# Nanobody edits against a cupin family protein

The target is a quercetin dioxygenase-like cupin family protein from Pseudomonadota.

Target sequence: MDREAFTESLTKDGFPEAVVTRKEPNVTMAVHTHPFEAKALILEGELHIVCGDEERLYQVGDVFHLAANKPHSERYGPNGVTYLVGRKE

Starting nanobody, numbered sequentially: EVQLVESGGGVVQPGGSLRLSCAASGFTVNMVWAYWYRQAAGIERELIARIGRSGKIKYVDSVKGRFTISRDNSENTMYLQMNSLRAEDTGLYYCAAWLLLDGGLSGAKYWGQGTLVTVSS

Computed backbone of the complex, before any changes:
């Protein structure tokens, strides 16, 4: 998905804002939650997300979507990851 | 340093009212997700009220219409107004806050020490 189409989808789905976030290479974030729904487009690098029994790899152009309060862990690829993330309560 | 300090707990009669305060330092109360929990003896800590960064509020069914969560930015304080109190509302009440640590998804949850509410019949 390209950035313009993604941004339009965020607006359509009621996400009030989006921010670009950069994560350092090879960092692992232990299982955690956040109190908002998150939808993000991968702009650079790659991201691994584990939710429950599922592990998924997200690469440039991929979109991830996490429900509020859903337990997950994250691992950033060897070149880090940059993503455009929308947060919705 | 992030801190949350509850106050306002005490002993009240059934049907009475009590206002709990949660004074915050190290962050601004309108920039976080803020919560009240309670813990009765022998039971796990229960979320009872939440106010989001946008101002969106949610309550558990057992307190809807009786409890009101709010915040006051000028005093950097979160409140829980408790009306029509019942014996089953007795417990230790905690405030909590979830803070973004960066502009993305990373954050942490911070807890107060708790304030005791006793509803005696």
């Amino acid at each position: 998905m390209d950035r313009e189409a993604f941004t339009e989808s965020l607006t359509k789905d009621g996400f009030p804002e989006a921010v670009v976030t950069r994560k350092e290479p090879n960092v692992t974030m232990a299982v955690h939650t956040h109190p908002f729904e998150a939808k993000a487009l991968i702009l650079e690098g790659e991201l691994h997300i584990v939710c429950g029994d599922e592990e998924r790899l997200y690469q440039v152009g991929d979109v991830f979507h996490l429900a509020a309060n859903k337990p997950h862990s994250e691992r950033y690829g060897p070149n880090g990851v940059t993503y455009l993330v929308g947060r919705k309560e | 340093e992030v801190q949350l300090v509850e106050s306002g707990g005490g002993v009240v009669q059934p049907g009475g009212s009590l206002r709990l305060s949660c004074a915050a330092s190290g962050f601004t109360v309108n920039m976080v997700w803020a919560y009240w929990y309670r813990q009765a003896a022998g039971i796990e800590r229960e979320l009872i009220a939440r106010i989001g960064r946008s101002g969106k509020i949610k309550y558990v069914d057992s307190v809807k219409g009786r409890f009101t969560i709010s915040r006051d930015n000028s005093e950097n304080t979160m409140y829980l107004q408790m009306n029509s109190l019942r014996a089953e509302d007795t417990g230790l009440y905690y405030c909590a806050a979830w803070l973004l640590l960066d502009g993305g998804l990373s954050g942490a949850k911070y807890w107060g020490q708790g304030t005791l509410v006793t509803v005696s019949s």

All structures and binding outcomes here are computed, and none is measured.

## L105I

Binder L105, in CDR3, nestles among target H34, F36, A38, F64, Y83 and V85. Is L105I likely to reinforce the interaction?

Result: No, it is predicted to undermine it severely. The mutant has no reliable bound pose, perhaps because branching near the backbone fits poorly in this version of the loop. The starting sequence remains the template, the best design so far.

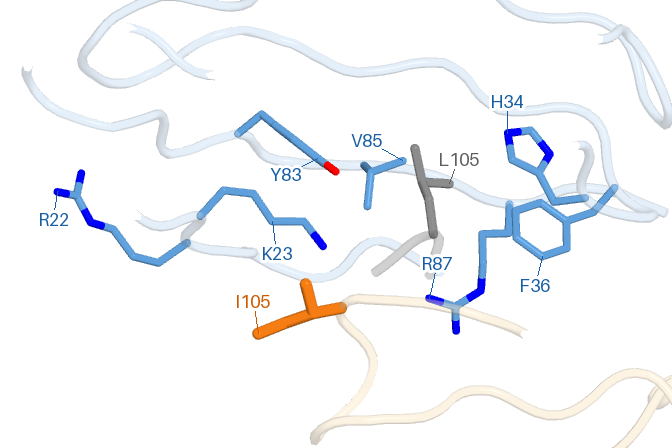
L105I overlaid on the template's pose, with the old side chain gray, the new one orange and target residues, including F36, Y83 and V85, blue. In every panel, a dashed line is a polar contact in that particular model; the text follows the consensus of the predictions, so the two can differ.

## L100E

Binder L100, in CDR3, rests against target F36. True or false: the L100E mutant binds less tightly than the template?

Result: False; predicted binding is roughly equal. E100 forms a salt bridge with target R87, which may only offset the packing lost on F36 and between binder L105 and target A38 and V85. The template keeps L100.

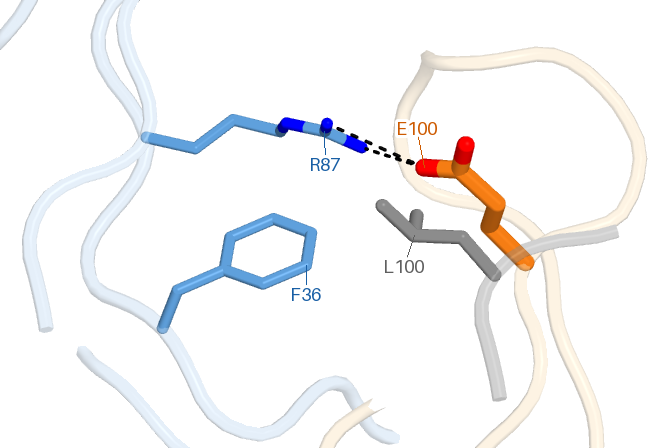
L100E beside target F36 and R87.

## G55K

Binder G55, in CDR2, makes no consistent target contact. Does G55K help, hurt or change nothing?

Result: It hurts predicted binding badly, leaving no dependable pose. The loop may need a backbone shape that glycine adopts most easily, and G55 stays.

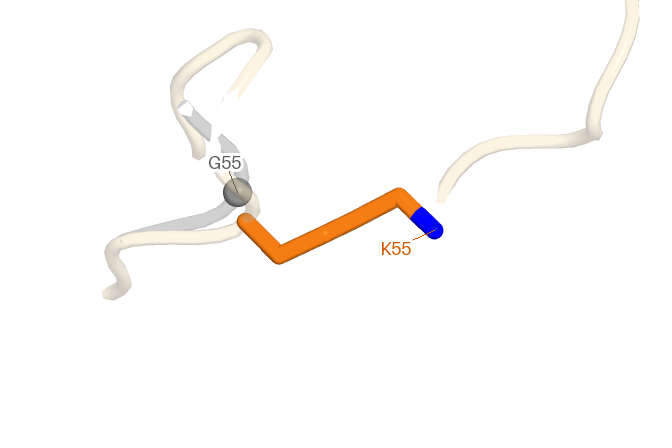
G55K overlaid on the template's pose, with no target residue near enough to draw.

## Y35E+S54T

Binder Y35, in CDR1, grazes target P35, while S54, in CDR2, hydrogen-bonds to target E89 through backbone and side chain. What would you expect from Y35E+S54T?

Result: Expect much weaker binding; the pair is dropped. The modelled complex is uncertain. Either the new charge or the extra methyl group could be responsible.

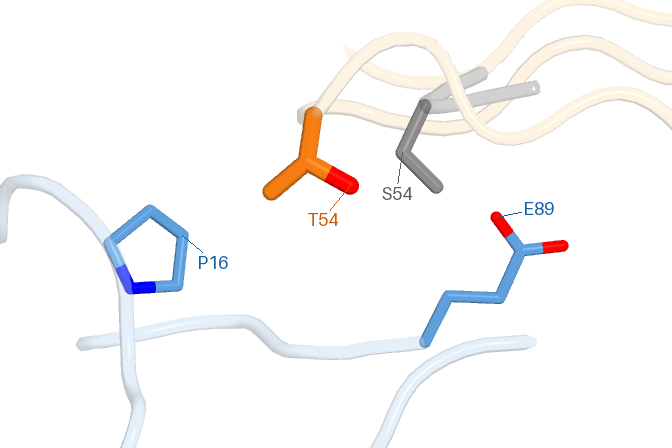
The S54T edit near target P16 and E89.

## G103D

The backbone of binder G103, in CDR3, hydrogen-bonds to target R87. Should G103D be considered a downgrade?

Result: No, it is a predicted upgrade and enters the template. The backbone bond persists, and binder L105 trades contact with target H34 for R87. A negative charge near that arginine may help, although no salt bridge appears.

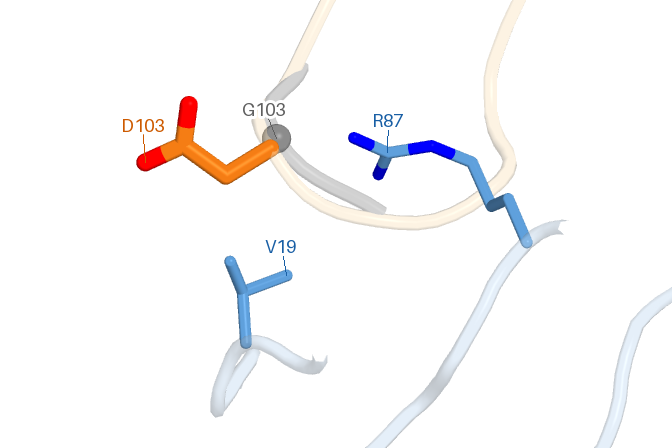
G103D beside target V19 and R87.

## G52T

Binder G52, in CDR2, only brushes target E89. What's the verdict on G52T?

Result: Favourable, with better computed binding. T52 lies against E89 and hydrogen-bonds to it, suggesting that a small hydroxyl-bearing side chain fills unused space. The template now carries G52T+G103D.

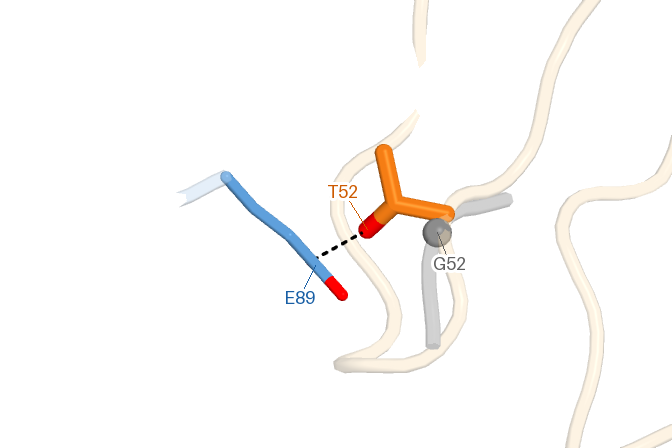
G52T beside target E89.

## W33H

Binder W33, in CDR1, lies across target P35, F36 and E89. Is W33H likely to strengthen the interaction?

Result: No, predicted binding is far weaker, and no convincing pose emerges. The smaller, more polar histidine probably cannot replace tryptophan's broad face against proline and phenylalanine. W33 stays.

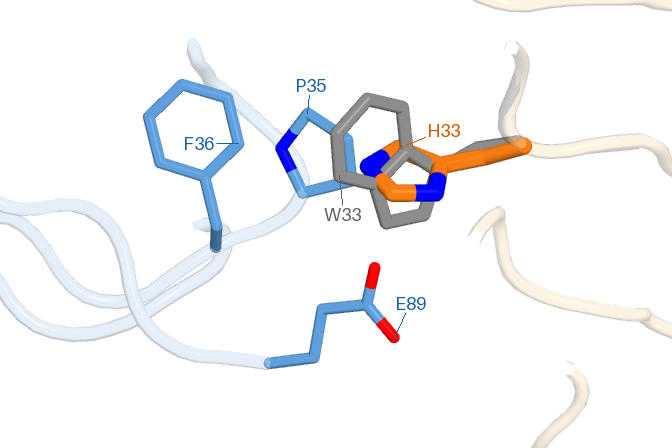
W33H overlaid on the template's pose near target P35, F36 and E89.

## W98V

Binder W98, in CDR3, presses against target loop residues H34, P35 and F36. True or false: the W98V mutant binds less tightly than the template?

Result: True, far less tightly in the prediction, so W98 stays. The mutant's placement is unreliable; valine is probably too short to cover these rings as an aromatic side chain can.

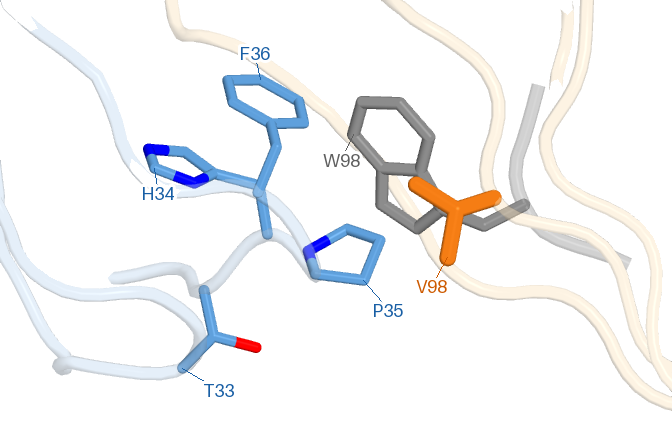
W98V beside target T33, H34, P35 and F36.

## L100N+D103T

Binder L100 now touches target F36 and R87, and the backbone of binder D103 bonds to R87. How would you rate L100N+D103T: helpful, harmful or neutral?

Result: Very harmful to predicted binding, and neither edit is kept. No trustworthy pose remains. The pair removes both a hydrophobic side chain and a negative charge near R87, and either loss could matter.

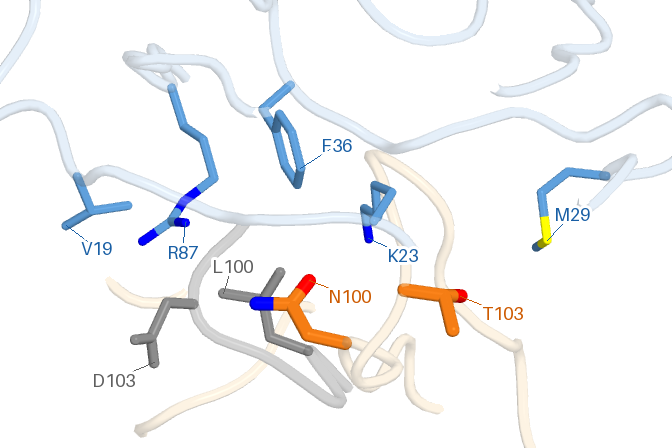
L100N+D103T overlaid on the template's pose near target residues including F36 and R87.

## R53Q+D103E

Binder R53, in CDR2, bonds through its backbone to target E89 and sits near the like-charged target R87. Binder D103 makes its backbone bond to that arginine. What would you expect from R53Q+D103E?

Result: Expect a large loss of binding, leaving the template unchanged. Both backbone bonds survive and the like-charge pairing disappears, so the contacts do not explain the loss. Neither edit can be blamed alone.

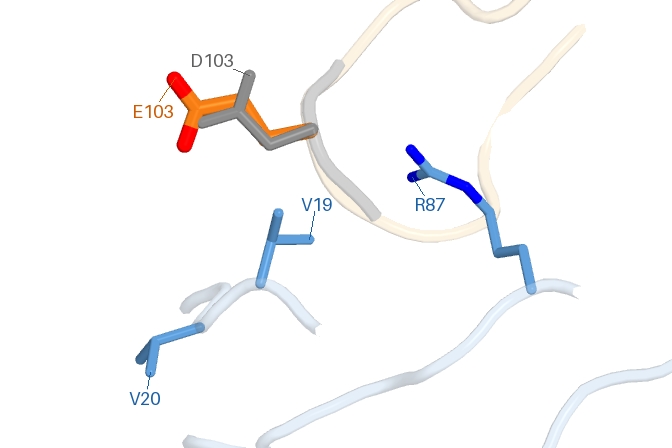
The D103E edit beside target V19, V20 and R87.

## T52H

Binder T52 touches and hydrogen-bonds to target E89. Would T52H count as a downgrade?

Result: Yes, a steep predicted downgrade, with no well-defined pose. Histidine's ring may be too bulky for a space that accepts glycine and suits threonine. T52 stays.

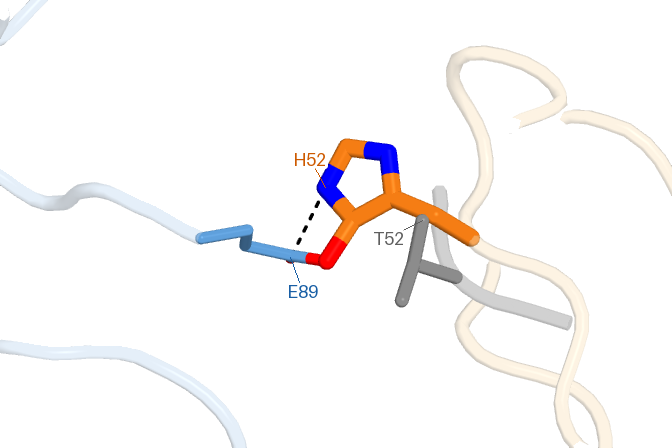
T52H beside target E89.

## L99I+L105I

In the binder's CDR3, L99 has no lasting target contact, while L105 now meets target F36, A38, F64, Y83, V85 and R87. What's the verdict on L99I+L105I?

Result: Favourable; modelled binding improves, and both edits join the template. I105 gains H34, loses Y83 and keeps the other contacts, while I99 still has no regular partner.

L105I alone fares very poorly in the starting design, so context seems to matter. I99 might reshape the loop, or the earlier G52T and G103D edits might let isoleucine fit; these mutants cannot separate the possibilities.

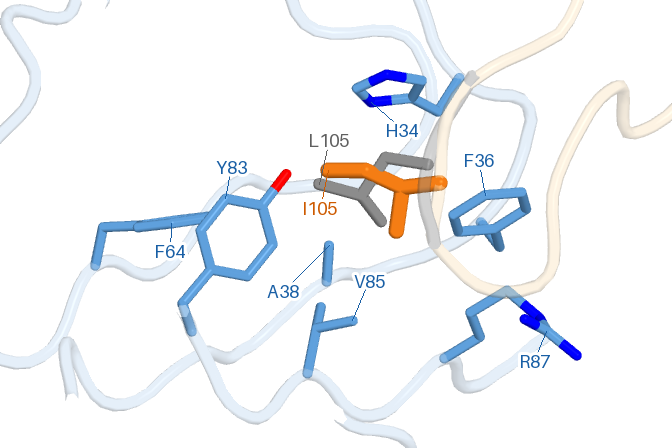
The L105I edit among target H34, F36, A38, F64, Y83, V85 and R87.

## G104N

Binder G104, in CDR3, makes a backbone hydrogen bond to target R87. Is G104N likely to reinforce binding?

Result: No, it is expected to weaken binding greatly, and the pose becomes uncertain. A side chain here may crowd the target or distort the loop. G104 stays.

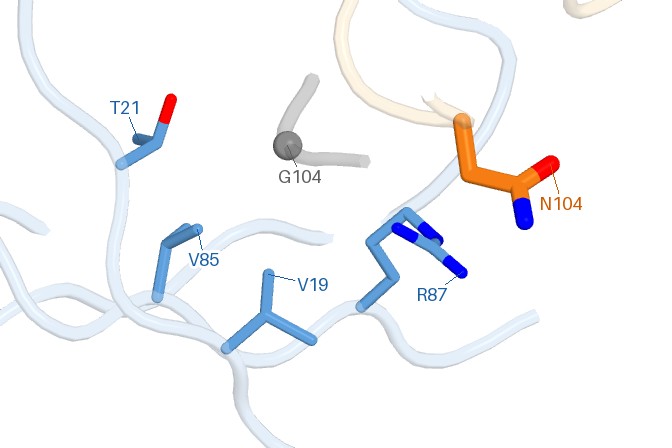
G104N overlaid on the template's pose near target V19, T21, V85 and R87.

## W33M

Binder W33 still covers target P35, F36 and E89. True or false: W33M loosens binding relative to the template?

Result: True, by a wide predicted margin, with no credible pose. Methionine is hydrophobic but lacks a ring; together with W33H, this suggests a need for a large, flat surface. W33 is retained.

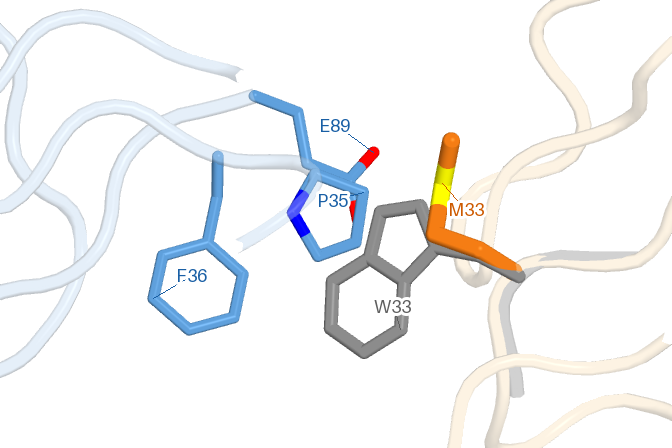
W33M overlaid on the template's pose near target P35, F36 and E89.

## W98Y

Binder W98 still leans on target H34, P35 and F36. Is W98Y helpful, harmful or neutral?

Result: About neutral for predicted binding. Y98 reaches the same residues, so an aromatic ring appears to supply what valine cannot. The template keeps W98.

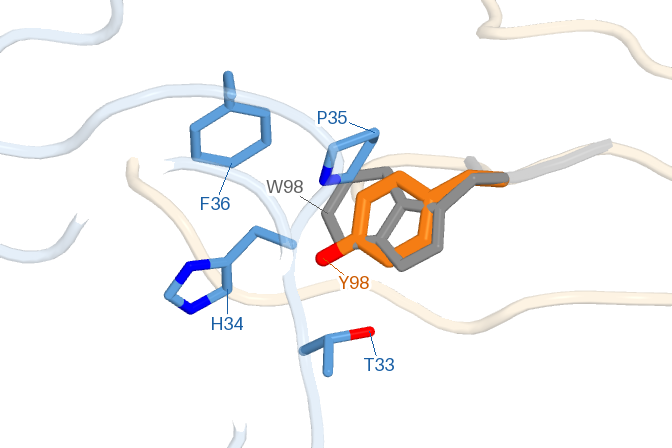
W98Y beside target T33, H34, P35 and F36.

## Y35L

Binder Y35 makes only glancing contact with target P35. What would you expect from Y35L?

Result: Expect weaker binding, so Y35 stays. L35 has no persistent target contact. Tyrosine's light touch may count, or its ring may support neighbouring binder residues.

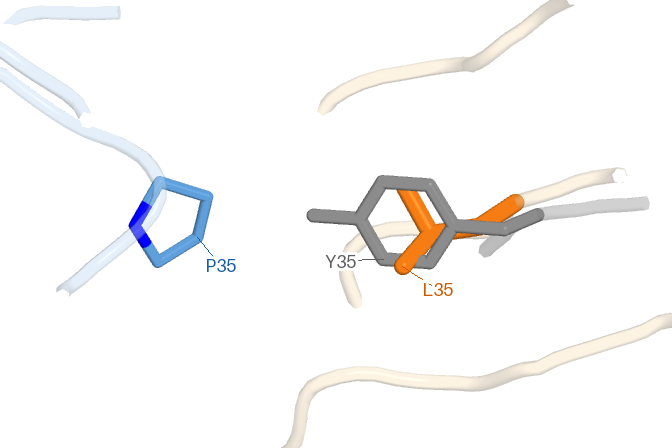
Y35L near target P35.

## The final design and what the target wants

The best design carries G52T+L99I+G103D+L105I. It is predicted to bind far better than the start, with a confidently modelled interface.

Final sequence: EVQLVESGGGVVQPGGSLRLSCAASGFTVNMVWAYWYRQAAGIERELIARITRSGKIKYVDSVKGRFTISRDNSENTMYLQMNSLRAEDTGLYYCAAWILLDDGISGAKYWGQGTLVTVSS

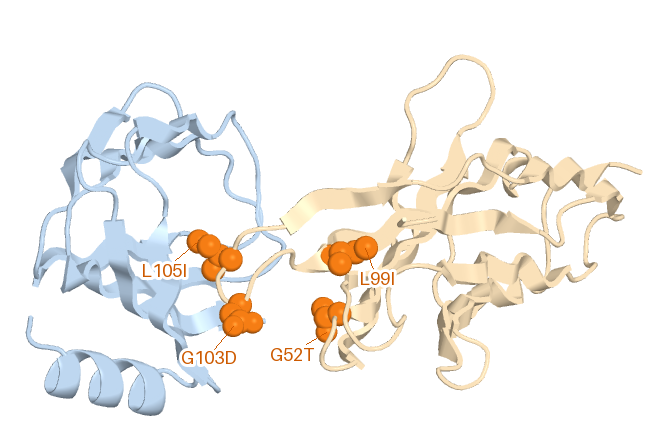
The final complex, with the target pale blue, the binder pale orange and side chains that differ from the start as orange spheres.

Against the target's H34–F36 loop, the predictions favor aromatic binder residues: tryptophan at 33, tryptophan or tyrosine at 98, and tyrosine at 35. The patch around target F36, A38, F64 and V85 takes an aliphatic side chain at binder position 105, with isoleucine favored only alongside the other retained edits.

Polar contacts complete the modelled interface. Target E89 pairs with the small hydroxyl side chains of binder T52 and S54, and also bonds with binder K56 and the backbone of R53. Target K23 pairs with binder D102 and S106, which are untested here. Target R87 bonds to the binder backbone at 103 and 104, with aspartate preferred at 103.

The predictions favor keeping glycine at binder positions 55 and 104, and avoiding a bulky ring at 52 or the loss of aromatic surface at 33, 35 and 98.